The target was an HPr domain-containing protein from Bacillaceae.

Target sequence: MVLKTIQLNRKSGLDSRAINQLVQVTSQFESDIYLTYNGHKVNCKSIMGVLSLAIPNNAEISLEASGSDDREALKQLIETIETLN

Starting antibody Fv, with VH and VL each numbered sequentially: VH: DVQLQESGPSLVKPSQTLSLTCSVTGDSIGSSKWSWIRKFPGNRLEYMGFVRSSGRTGYNPSLKSRISITRDTSKNQYYLDLNSVTTEDTATYYCANGLLDYWGQGTLVTVSA VL: DIVLTQSPATLSVTPGNSVSLSCRASQSVGYNLHWYQQKSHESPRLLIKYANLRVSGIPSRFSGSGSGTDFTLSINSVETEDFGMYFCQQSKKDHSTFGGGTKLEIK

A model of the two together, with the target as the first chain:
């Protein structure tokens, strides 16, 4: 299991299009992946789950992955989020 | 950074098994997905198959009776075996990671009597 | 199998002009479509992942668009180092597939 906390910036946050792309990235991995915002934890492979958090720009979020590919999954998710911003 | 290097014979006779090794540095093969791809004369790319971090494999249906992808995590290597080759298997063979953002340099394998 | 059809097969262009390369999938792949460049005697290089996410280190003149079945790679102001083969690849299914390629050549 690996966990990372990241700070989103003010420009492009996690809108519905970005969330859809992020979820498609997560679906390439076998690990269980969770996103936490403001104490609420959701399945990062669920578009509706992530949308329900209503994550604002400049939010602090935590990503957690657990499984045999958890380190690569977390690396790719962080790179994806950085590219979307 | 992740680096991949193919090794194996450059010439294989028809009906034999083509065996290639991919040596990986900069990442653990046990924690990632790893792939084999080949490029035929005429610039056509074919995805051959993969081995996942769980050890699960997936193969191109056109190759599934002849192909085996295995790994040795202690050597940080994974392998391609392609059985019963014909001249149509002449190609440049690449190993690559699961996202295909890191590729080996490729190795030309000629199948000829 | 998901078939990827790339068009045109060959594009002749004068450096400085802009081009668009097409990739059409036989069924929806969502955003699971990636673009590669392969120059002579080199391994393929990933340019765009997940339809429109440019890989770090790839020049900003490269951009991708589309989703579902219809995808475009755009190169604004083609430079001489851009000539070579371009492939699309889908990762929607375990059996990944490549398009037939577009050759970008000097006019």
């Amino acid at each position: 299991m690996v966990l990372k906390t990241i700070q989103l910036n003010r420009k492009s946050g996690l809108d519905s299009r970005a969330i859809n792309q992020l979820v498609q990235v997560t679906s390439q991995f076998e690990s269980d992946i969770y996103l936490t915002y403001n104490g609420h934890k959701v399945n990062c492979k669920s578009i509706m789950g992530v949308l329900s958090l209503a994550i604002p720009n400049n939010a602090e979020i935590s990503l957690e992955a657990s499984g045999s590919d958890d380190r690569e999954a977390l690396k790719q998710l962080i790179e994806t989020i950085e590219t979307l911003n | 950074d992740v680096q991949l290097q193919e090794s194996g014979p450059s010439l294989v006779k028809p009906s034999q098994t083509l065996s290639l090794t991919c040596s990986v540095t900069g990442d653990s093969i046990g924690s990632s997905k790893w792939s084999w791809i080949r490029k035929f004369p005429g610039n056509r790319l074919e995805y051959m198959g993969f081995v996942r971090s769980s050890g699960r494999t997936g193969y191109n249906p056109s190759l599934k009776s002849r192909i085996s992808i295995t790994r040795d995590t202690s050597k940080n290597q994974y392998y391609l075996d392609l059985n019963s080759v014909t001249t149509e298997d002449t190609a440049t063979y690449y190993c690559a990671n699961g996202l295909l953002d890191y590729w080996g340099q490729g190795t030309l394998v000629t199948v000829s009597a | 199998d998901i078939v990827l059809t790339q068009s045109p097969a060959t594009l002749s262009v004068t450096p400085g002009n802009s081009v668009s390369l097409s990739c059409r999938a036989s069924q929806s792949v969502g955003y699971n479509l990636h673009w590669y460049q392969q120059k002579s005697h080199e391994s393929p290089r990933l340019l765009i992942k997940y339809a429109n996410l440019r890989v770090s280190g790839i020049p900003s003149r490269f951009s991708g668009s589309g989703s579902g079945t219809d995808f475009t790679l755009s190169i604004n102001s083609v430079e001489t180092e851009d000539f070579g083969m371009y492939f699309c690849q889908q990762s929607k299914k375990d059996h990944s597939t490549f398009g037939g390629g577009t050759k970008l050549e000097i006019k």

All structures and changes in binding were computed predictions, and none was measured in the lab.

## Mutant 1: VL Tyr50 to Trp

VL Tyr50, in CDR-L2, lay against target Val25 and Gln28, and its backbone hydrogen-bonded to Gln21. With Trp there, predicted affinity rose sharply, and this mutant became the parent, the design on which further mutations were made.

Trp kept the same contacts, while VL Leu53 gained target Gln21 and VL Tyr31 lost target Asn20. The larger ring may have covered the helix surface more fully, although the contacts alone did not explain so large a gain.

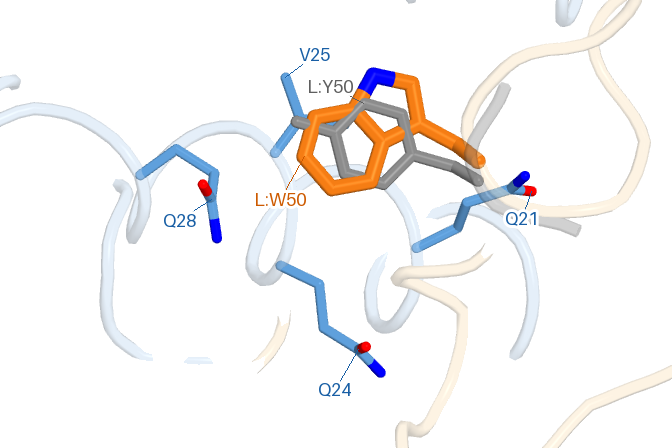
VL Tyr50 to Trp beside target Gln21, Gln24, Val25 and Gln28, with the old side chain gray, the new one orange and target residues blue. Each close-up shows one of several predicted models, with close polar atoms joined by dashes; the text follows the consensus of the predictions, so the two can differ.

## Mutant 2: VH Ser31 to Leu

VH Ser31, in CDR-H1, only grazed target Ser68, Asp69 and Glu72. Swapping in Leu left a much weaker predicted binder.

The complex could not be modelled with confidence. A bulky hydrophobic group probably suited this polar, acidic patch poorly.

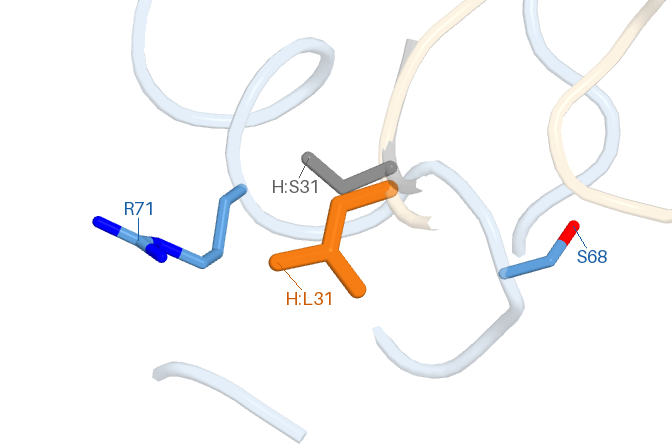
VH Ser31 to Leu, with target Ser68 and Arg71.

## Mutant 3: VL Tyr31 to Arg

VL Tyr31, in CDR-L1, rested on target Gln21 and Gln24, with a backbone hydrogen bond to Gln24. Arg pushed predicted binding far downward.

No reliable arrangement emerged. Losing the flat ring may have been costly, as may bringing a positive charge near target Arg17.

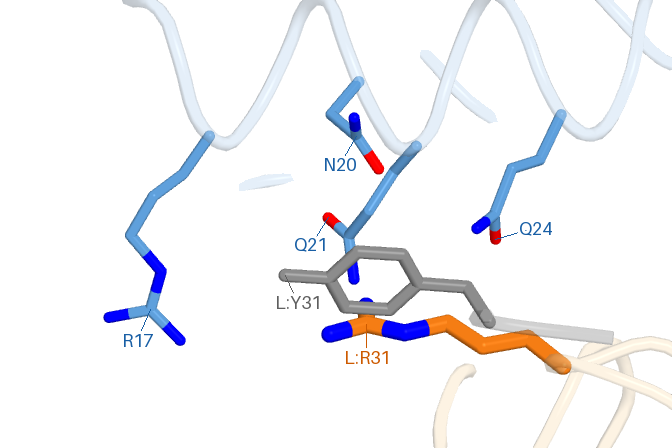
VL Tyr31 to Arg, with target Arg17, Asn20, Gln21 and Gln24.

## Mutant 4: VL Leu53 to Phe

VL Leu53, in CDR-L2, nestled against target Gln21, Thr80, Thr83 and Leu84. The predicted consequence of Phe was greatly weakened binding.

The binder's placement became uncertain. Both residues are hydrophobic, so shape was the likely problem: a rigid ring may not have fitted where a branched chain did.

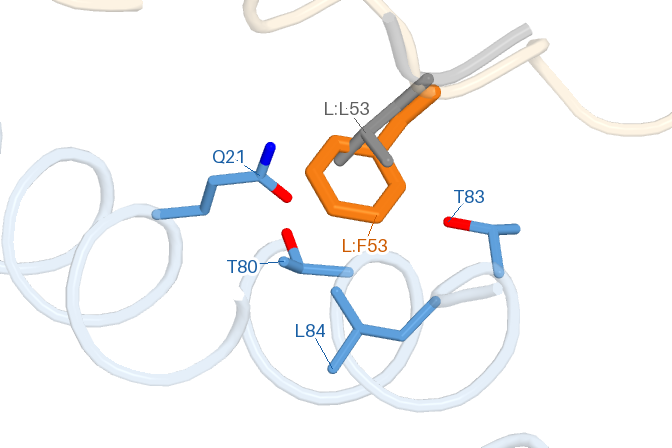
VL Leu53 to Phe, with target Gln21, Thr80, Thr83 and Leu84.

## Mutant 5: VH Arg52 to Gln

VH Arg52, in CDR-H2, hydrogen-bonded to the backbone of target Gln28 and lay along Glu30. With Gln, predicted affinity fell steeply.

There was no dependable model of the complex. Gln can donate hydrogen bonds, but it is shorter and neutral, which suggested that reach or positive charge mattered beside Glu30.

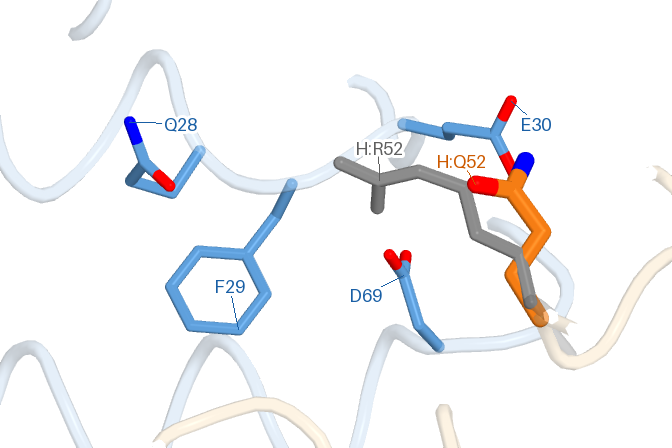
VH Arg52 to Gln, overlaid on the parent's pose, with target Gln28, Phe29, Glu30 and Asp69.

## Mutant 6: VH Leu99 to Asn

VH Leu99, in CDR-H3, leaned on target Gln76. Introducing Asn gave a far weaker predicted binder.

The prediction settled on no convincing pose. Asn is close to Leu in size but polar, so this spot probably needed a nonpolar surface.

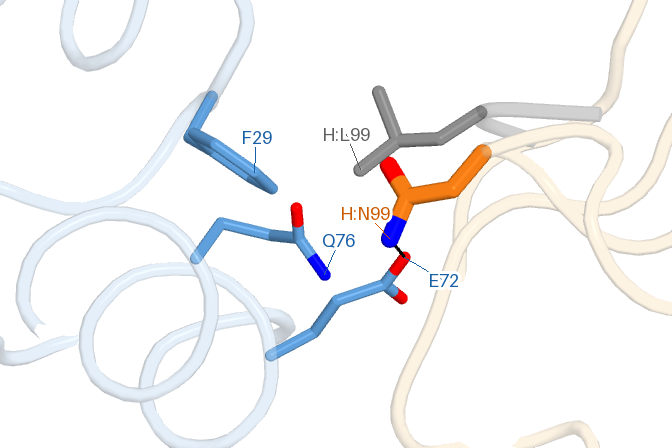
VH Leu99 to Asn, with target Phe29, Glu72 and Gln76.

## Mutant 7: VH Ser28 to Ala and VH Arg52 to Tyr

VH Ser28, in CDR-H1, had no consistent contact with the target, whereas VH Arg52 engaged target Gln28 and Glu30. Together, the mutations drove predicted binding strongly down.

The docking was again uncertain. Losing Arg52 was the likelier cause, given mutant 5, but neither mutation was tried alone.

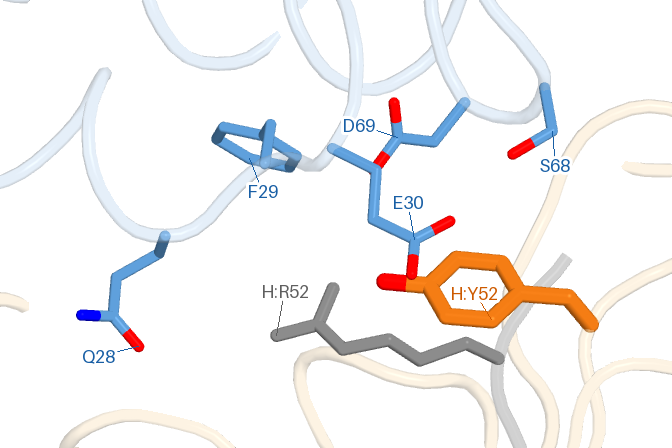
VH Arg52 to Tyr, with target Gln28, Phe29, Glu30, Ser68 and Asp69.

## Mutant 8: VH Ser54 to Pro and VL Leu53 to Ala

VH Ser54, in CDR-H2, hydrogen-bonded to target Glu30, and VL Leu53 covered target Gln21, Thr80, Thr83 and Leu84. The computed result was severely weakened binding.

No trustworthy complex was obtained. Pro removed a hydroxyl and constrained the loop, while Ala removed most of a packing side chain. Either could have been responsible.

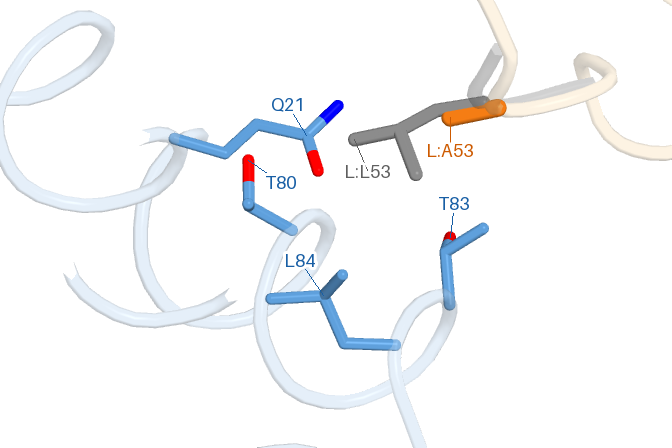
VL Leu53 to Ala, overlaid on the parent's pose, with target Gln21, Thr80, Thr83 and Leu84.

## Mutant 9: VH Asp101 to Ser and VL Asn52 to Thr

VH Asp101, in CDR-H3, brushed target Gln76, and VL Asn52, in CDR-L2, hydrogen-bonded to target Gln21. Predicted affinity went up, and both mutations were carried into the new parent.

Thr52 kept the bond to Gln21, while Ser101 made no lasting contact. In VL, Tyr31 regained target Asn20 and Trp50 reached Gln24, but Leu53 lost Gln21 and Thr80. Removing a negative charge near the acidic helix bearing target Glu72 and Glu79 may have helped, as may the more compact Thr; their effects could not be separated.

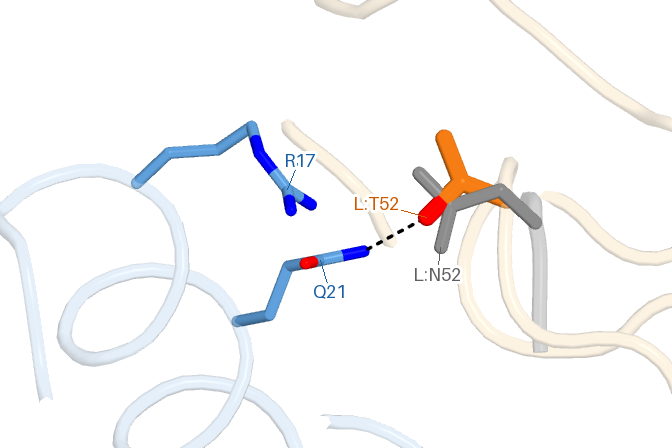
VL Asn52 to Thr, with target Arg17 and Gln21.

## Mutant 10: VL Asn32 to Leu

VL Asn32, in CDR-L1, hydrogen-bonded to target Gln24 and Gln28. Swapping in Leu made a stronger predicted binder, which became the parent.

Leu packed against the same glutamines, and VL Ser91 gained a hydrogen bond to target Gln28. VL Leu53 recovered target Thr80, while VL Tyr31 lost Asn20 and VL Trp50 lost Gln24. Glutamine has a nonpolar stem beneath its amide, so Leu plausibly covered the stems while Ser91 took over some of the polar bonding.

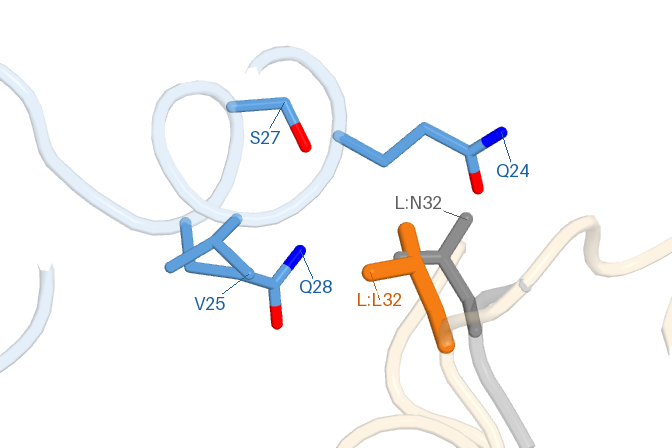
VL Asn32 to Leu, with target Gln24, Val25, Ser27 and Gln28.

## Mutant 11: VL Leu53 to Arg

VL Leu53 now sat against target Thr80, Thr83 and Leu84. Arg moved predicted binding downward, and the parent was kept.

Arg touched both threonines and hydrogen-bonded to Thr80, but it lost Leu84. The bonds from VL Trp50 and Thr52 to target Gln21 also disappeared. The new polar contact apparently did not repay the lost hydrophobic fit and the disturbance to the loop.

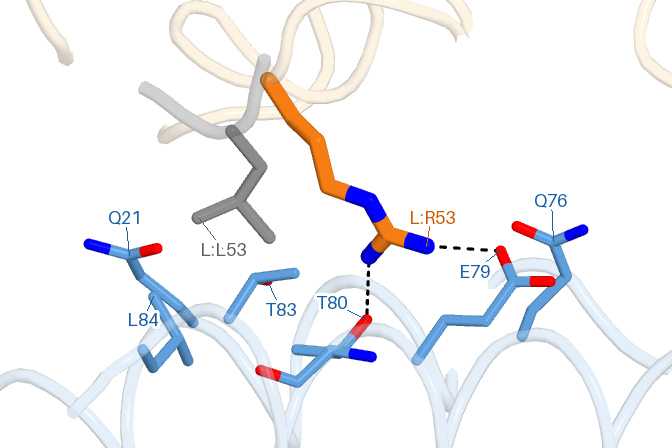
VL Leu53 to Arg, with target Gln21, Glu79, Thr80, Thr83 and Leu84.

## Mutant 12: VH Ser53 to Glu

VH Ser53, in CDR-H2, touched target Ser68 and Asp69, hydrogen-bonding to Ser68 and to the backbone of Asp69. The predicted consequence of Glu was preserved binding, so the parent stayed.

Glu still touched both residues, but lost the hydrogen bonds and put a negative charge near Asp69. The contacts did not explain why this was tolerated.

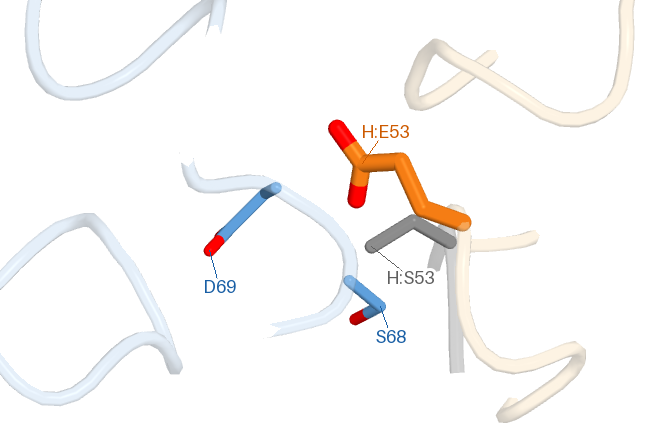
VH Ser53 to Glu, with target Ser68 and Asp69.

## Mutant 13: VH Leu99 to Pro

VH Leu99 still rested on target Gln76. With Pro, predicted affinity was essentially flat, and the mutation was not adopted.

Pro maintained the Gln76 contact. Unlike Asn in the earlier parent, it offered a nonpolar surface, which seemed to be enough.

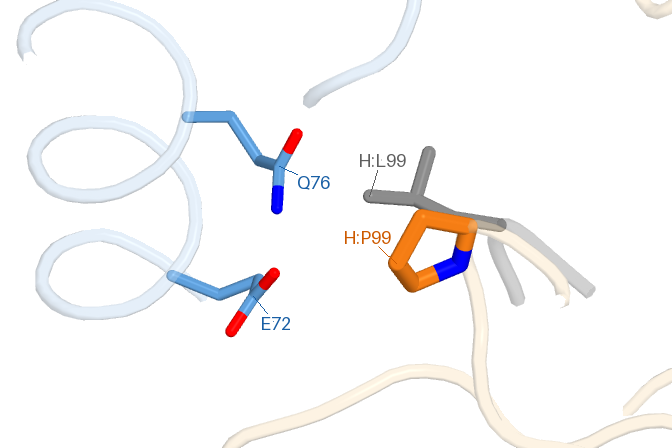
VH Leu99 to Pro, with target Glu72 and Gln76.

## Mutant 14: VH Leu99 to Phe

The same VH leucine, lying against target Gln76, was next replaced by an aromatic residue. Phe left about an equally good predicted binder, and Leu was retained.

The ring reached target Phe29 and Glu72 as well as Gln76, with no evident benefit. Nonpolar character appeared to matter more here than size.

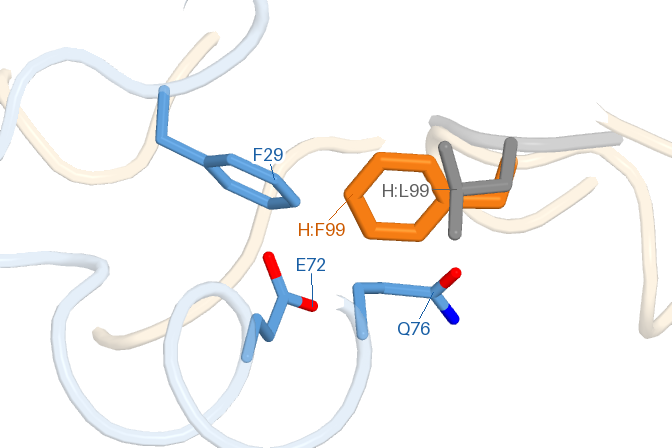
VH Leu99 to Phe, with target Phe29, Glu72 and Gln76.

## Mutant 15: VH Arg52 to Lys and VL Ser91 to Thr

VH Arg52 contacted target Glu30 and the Gln28 backbone, while VL Ser91, in CDR-L3, hydrogen-bonded to target Gln28 through both backbone and side chain. The pair barely shifted predicted binding, and the parent stood.

Thr preserved the bonding of Ser91. Lys stayed against Glu30 but lost the bond to the Gln28 backbone. Unless Thr masked a loss, a long, positive side chain mattered more than that particular bond.

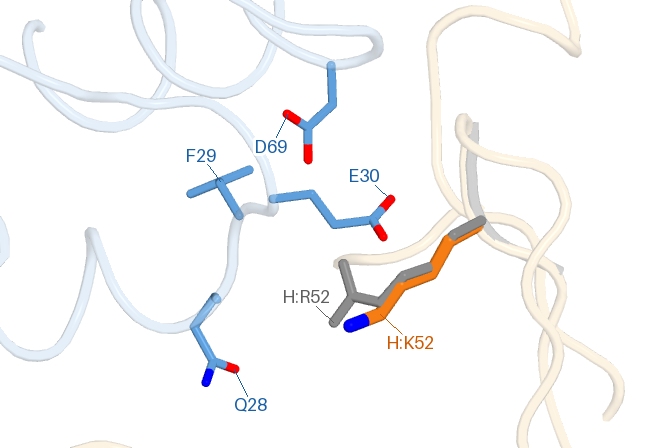
VH Arg52 to Lys, with target Gln28, Phe29, Glu30 and Asp69.

## Mutant 16: VH Arg52 to Asp

This mutation reversed the charge of VH Arg52, which lay beside target Gln28 and Glu30. The expected consequence was much weaker binding.

The binder took up a different pose, in which Asp made no persistent target contact. A short acidic side chain probably lacked the reach and was repelled by Glu30, consistent with the other substitutions here.

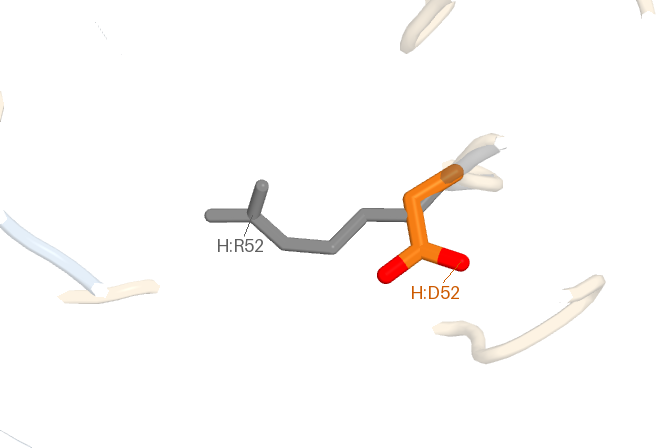
VH Arg52 to Asp, with the parent overlaid on the new pose and no target residue near enough to be drawn.

## Mutant 17: VH Arg56 to Lys and VL Tyr31 to Asn

VH Arg56, in CDR-H2, formed a salt bridge with target Glu30, and VL Tyr31 lay over target Gln21 and Gln24. Predicted affinity went down, and neither mutation was kept.

Lys did not sustain the salt bridge. Asn kept the Gln24 contacts and hydrogen-bonded to the Gln21 backbone, but VL Trp50 and Thr52 lost their bonds to Gln21. VL Leu53 also lost target Thr80, while VH Leu99 gained Glu72. The missing salt bridge, the missing ring or both could have caused the decline.

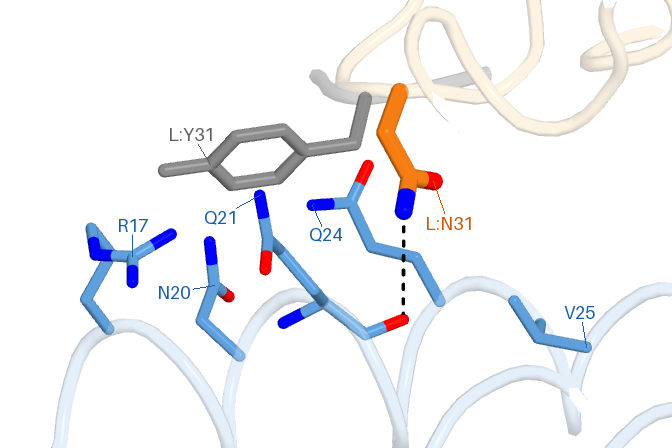
VL Tyr31 to Asn, with target Arg17, Asn20, Gln21, Gln24 and Val25.

## Mutant 18: VL Leu53 to Lys

VL Leu53 covered target Thr80, Thr83 and Leu84. Swapping in Lys produced a weaker predicted binder, so Leu remained.

Lys touched only Thr83, and VL Trp50 and Thr52 again lost their bonds to target Gln21. Taken with Phe and Arg, this suggested a site that needed both the shape and the hydrophobicity of Leu.

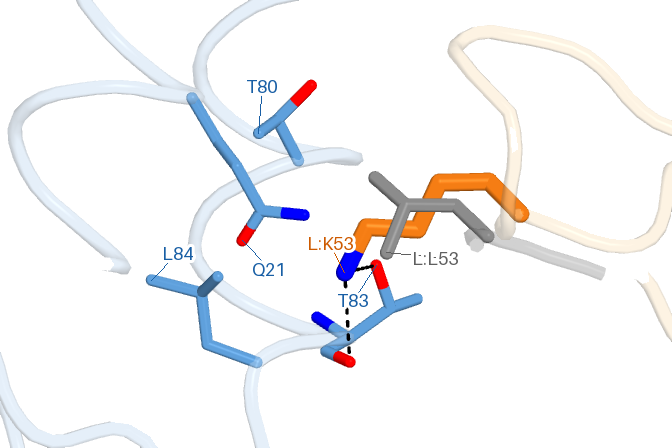
VL Leu53 to Lys, with target Gln21, Thr80, Thr83 and Leu84.

## The final design and what the target favored

The best design was mutant 10, which combined VL Asn32 to Leu, VL Tyr50 to Trp, VL Asn52 to Thr and VH Asp101 to Ser. It had a confidently modelled interface and was predicted to bind far better than the starting antibody.

Final sequence: VH: DVQLQESGPSLVKPSQTLSLTCSVTGDSIGSSKWSWIRKFPGNRLEYMGFVRSSGRTGYNPSLKSRISITRDTSKNQYYLDLNSVTTEDTATYYCANGLLSYWGQGTLVTVSA VL: DIVLTQSPATLSVTPGNSVSLSCRASQSVGYLLHWYQQKSHESPRLLIKWATLRVSGIPSRFSGSGSGTDFTLSINSVETEDFGMYFCQQSKKDHSTFGGGTKLEIK

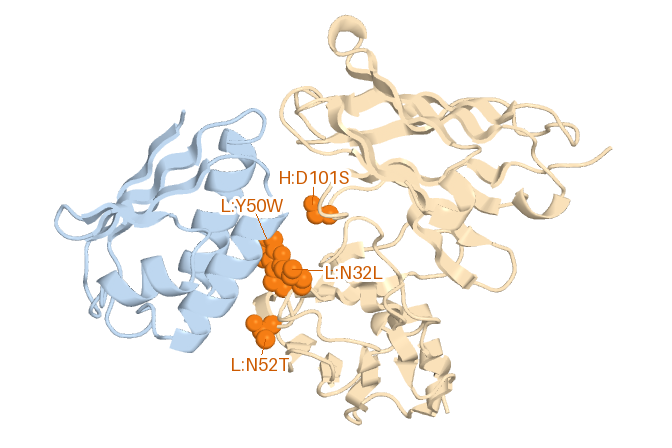
The whole final complex, with the target pale blue, the binder pale orange and side chains that differ from the start as orange spheres.

Along the target helix from Gln21 to Gln28, the predictions favored aromatic and aliphatic cover: Trp at VL 50, Leu at VL 32 and the original Tyr at VL 31. Small hydroxyl residues at VL 52 and VL 91 supplied hydrogen bonds to Gln21 and Gln28. Mutants modelled without the CDR-L2 bonds to Gln21 all fared worse.

On the helix spanning target Gln76 to Thr83 and the adjoining Leu84, the predictions favored Leu specifically at VL 53, whereas Leu, Pro or Phe served at VH 99. VL Lys49 paired with target Glu79 but was never varied. Around target Glu30, they favored a long, positive residue at VH 52 and supported keeping VH Arg56 and Ser54, though those two were changed only in double mutants.

The choices to avoid, by these predictions, were neutral or acidic residues at VH 52, Phe or positive residues at VL 53, Asn at VH 99, Leu at VH 31 and Arg at VL 31.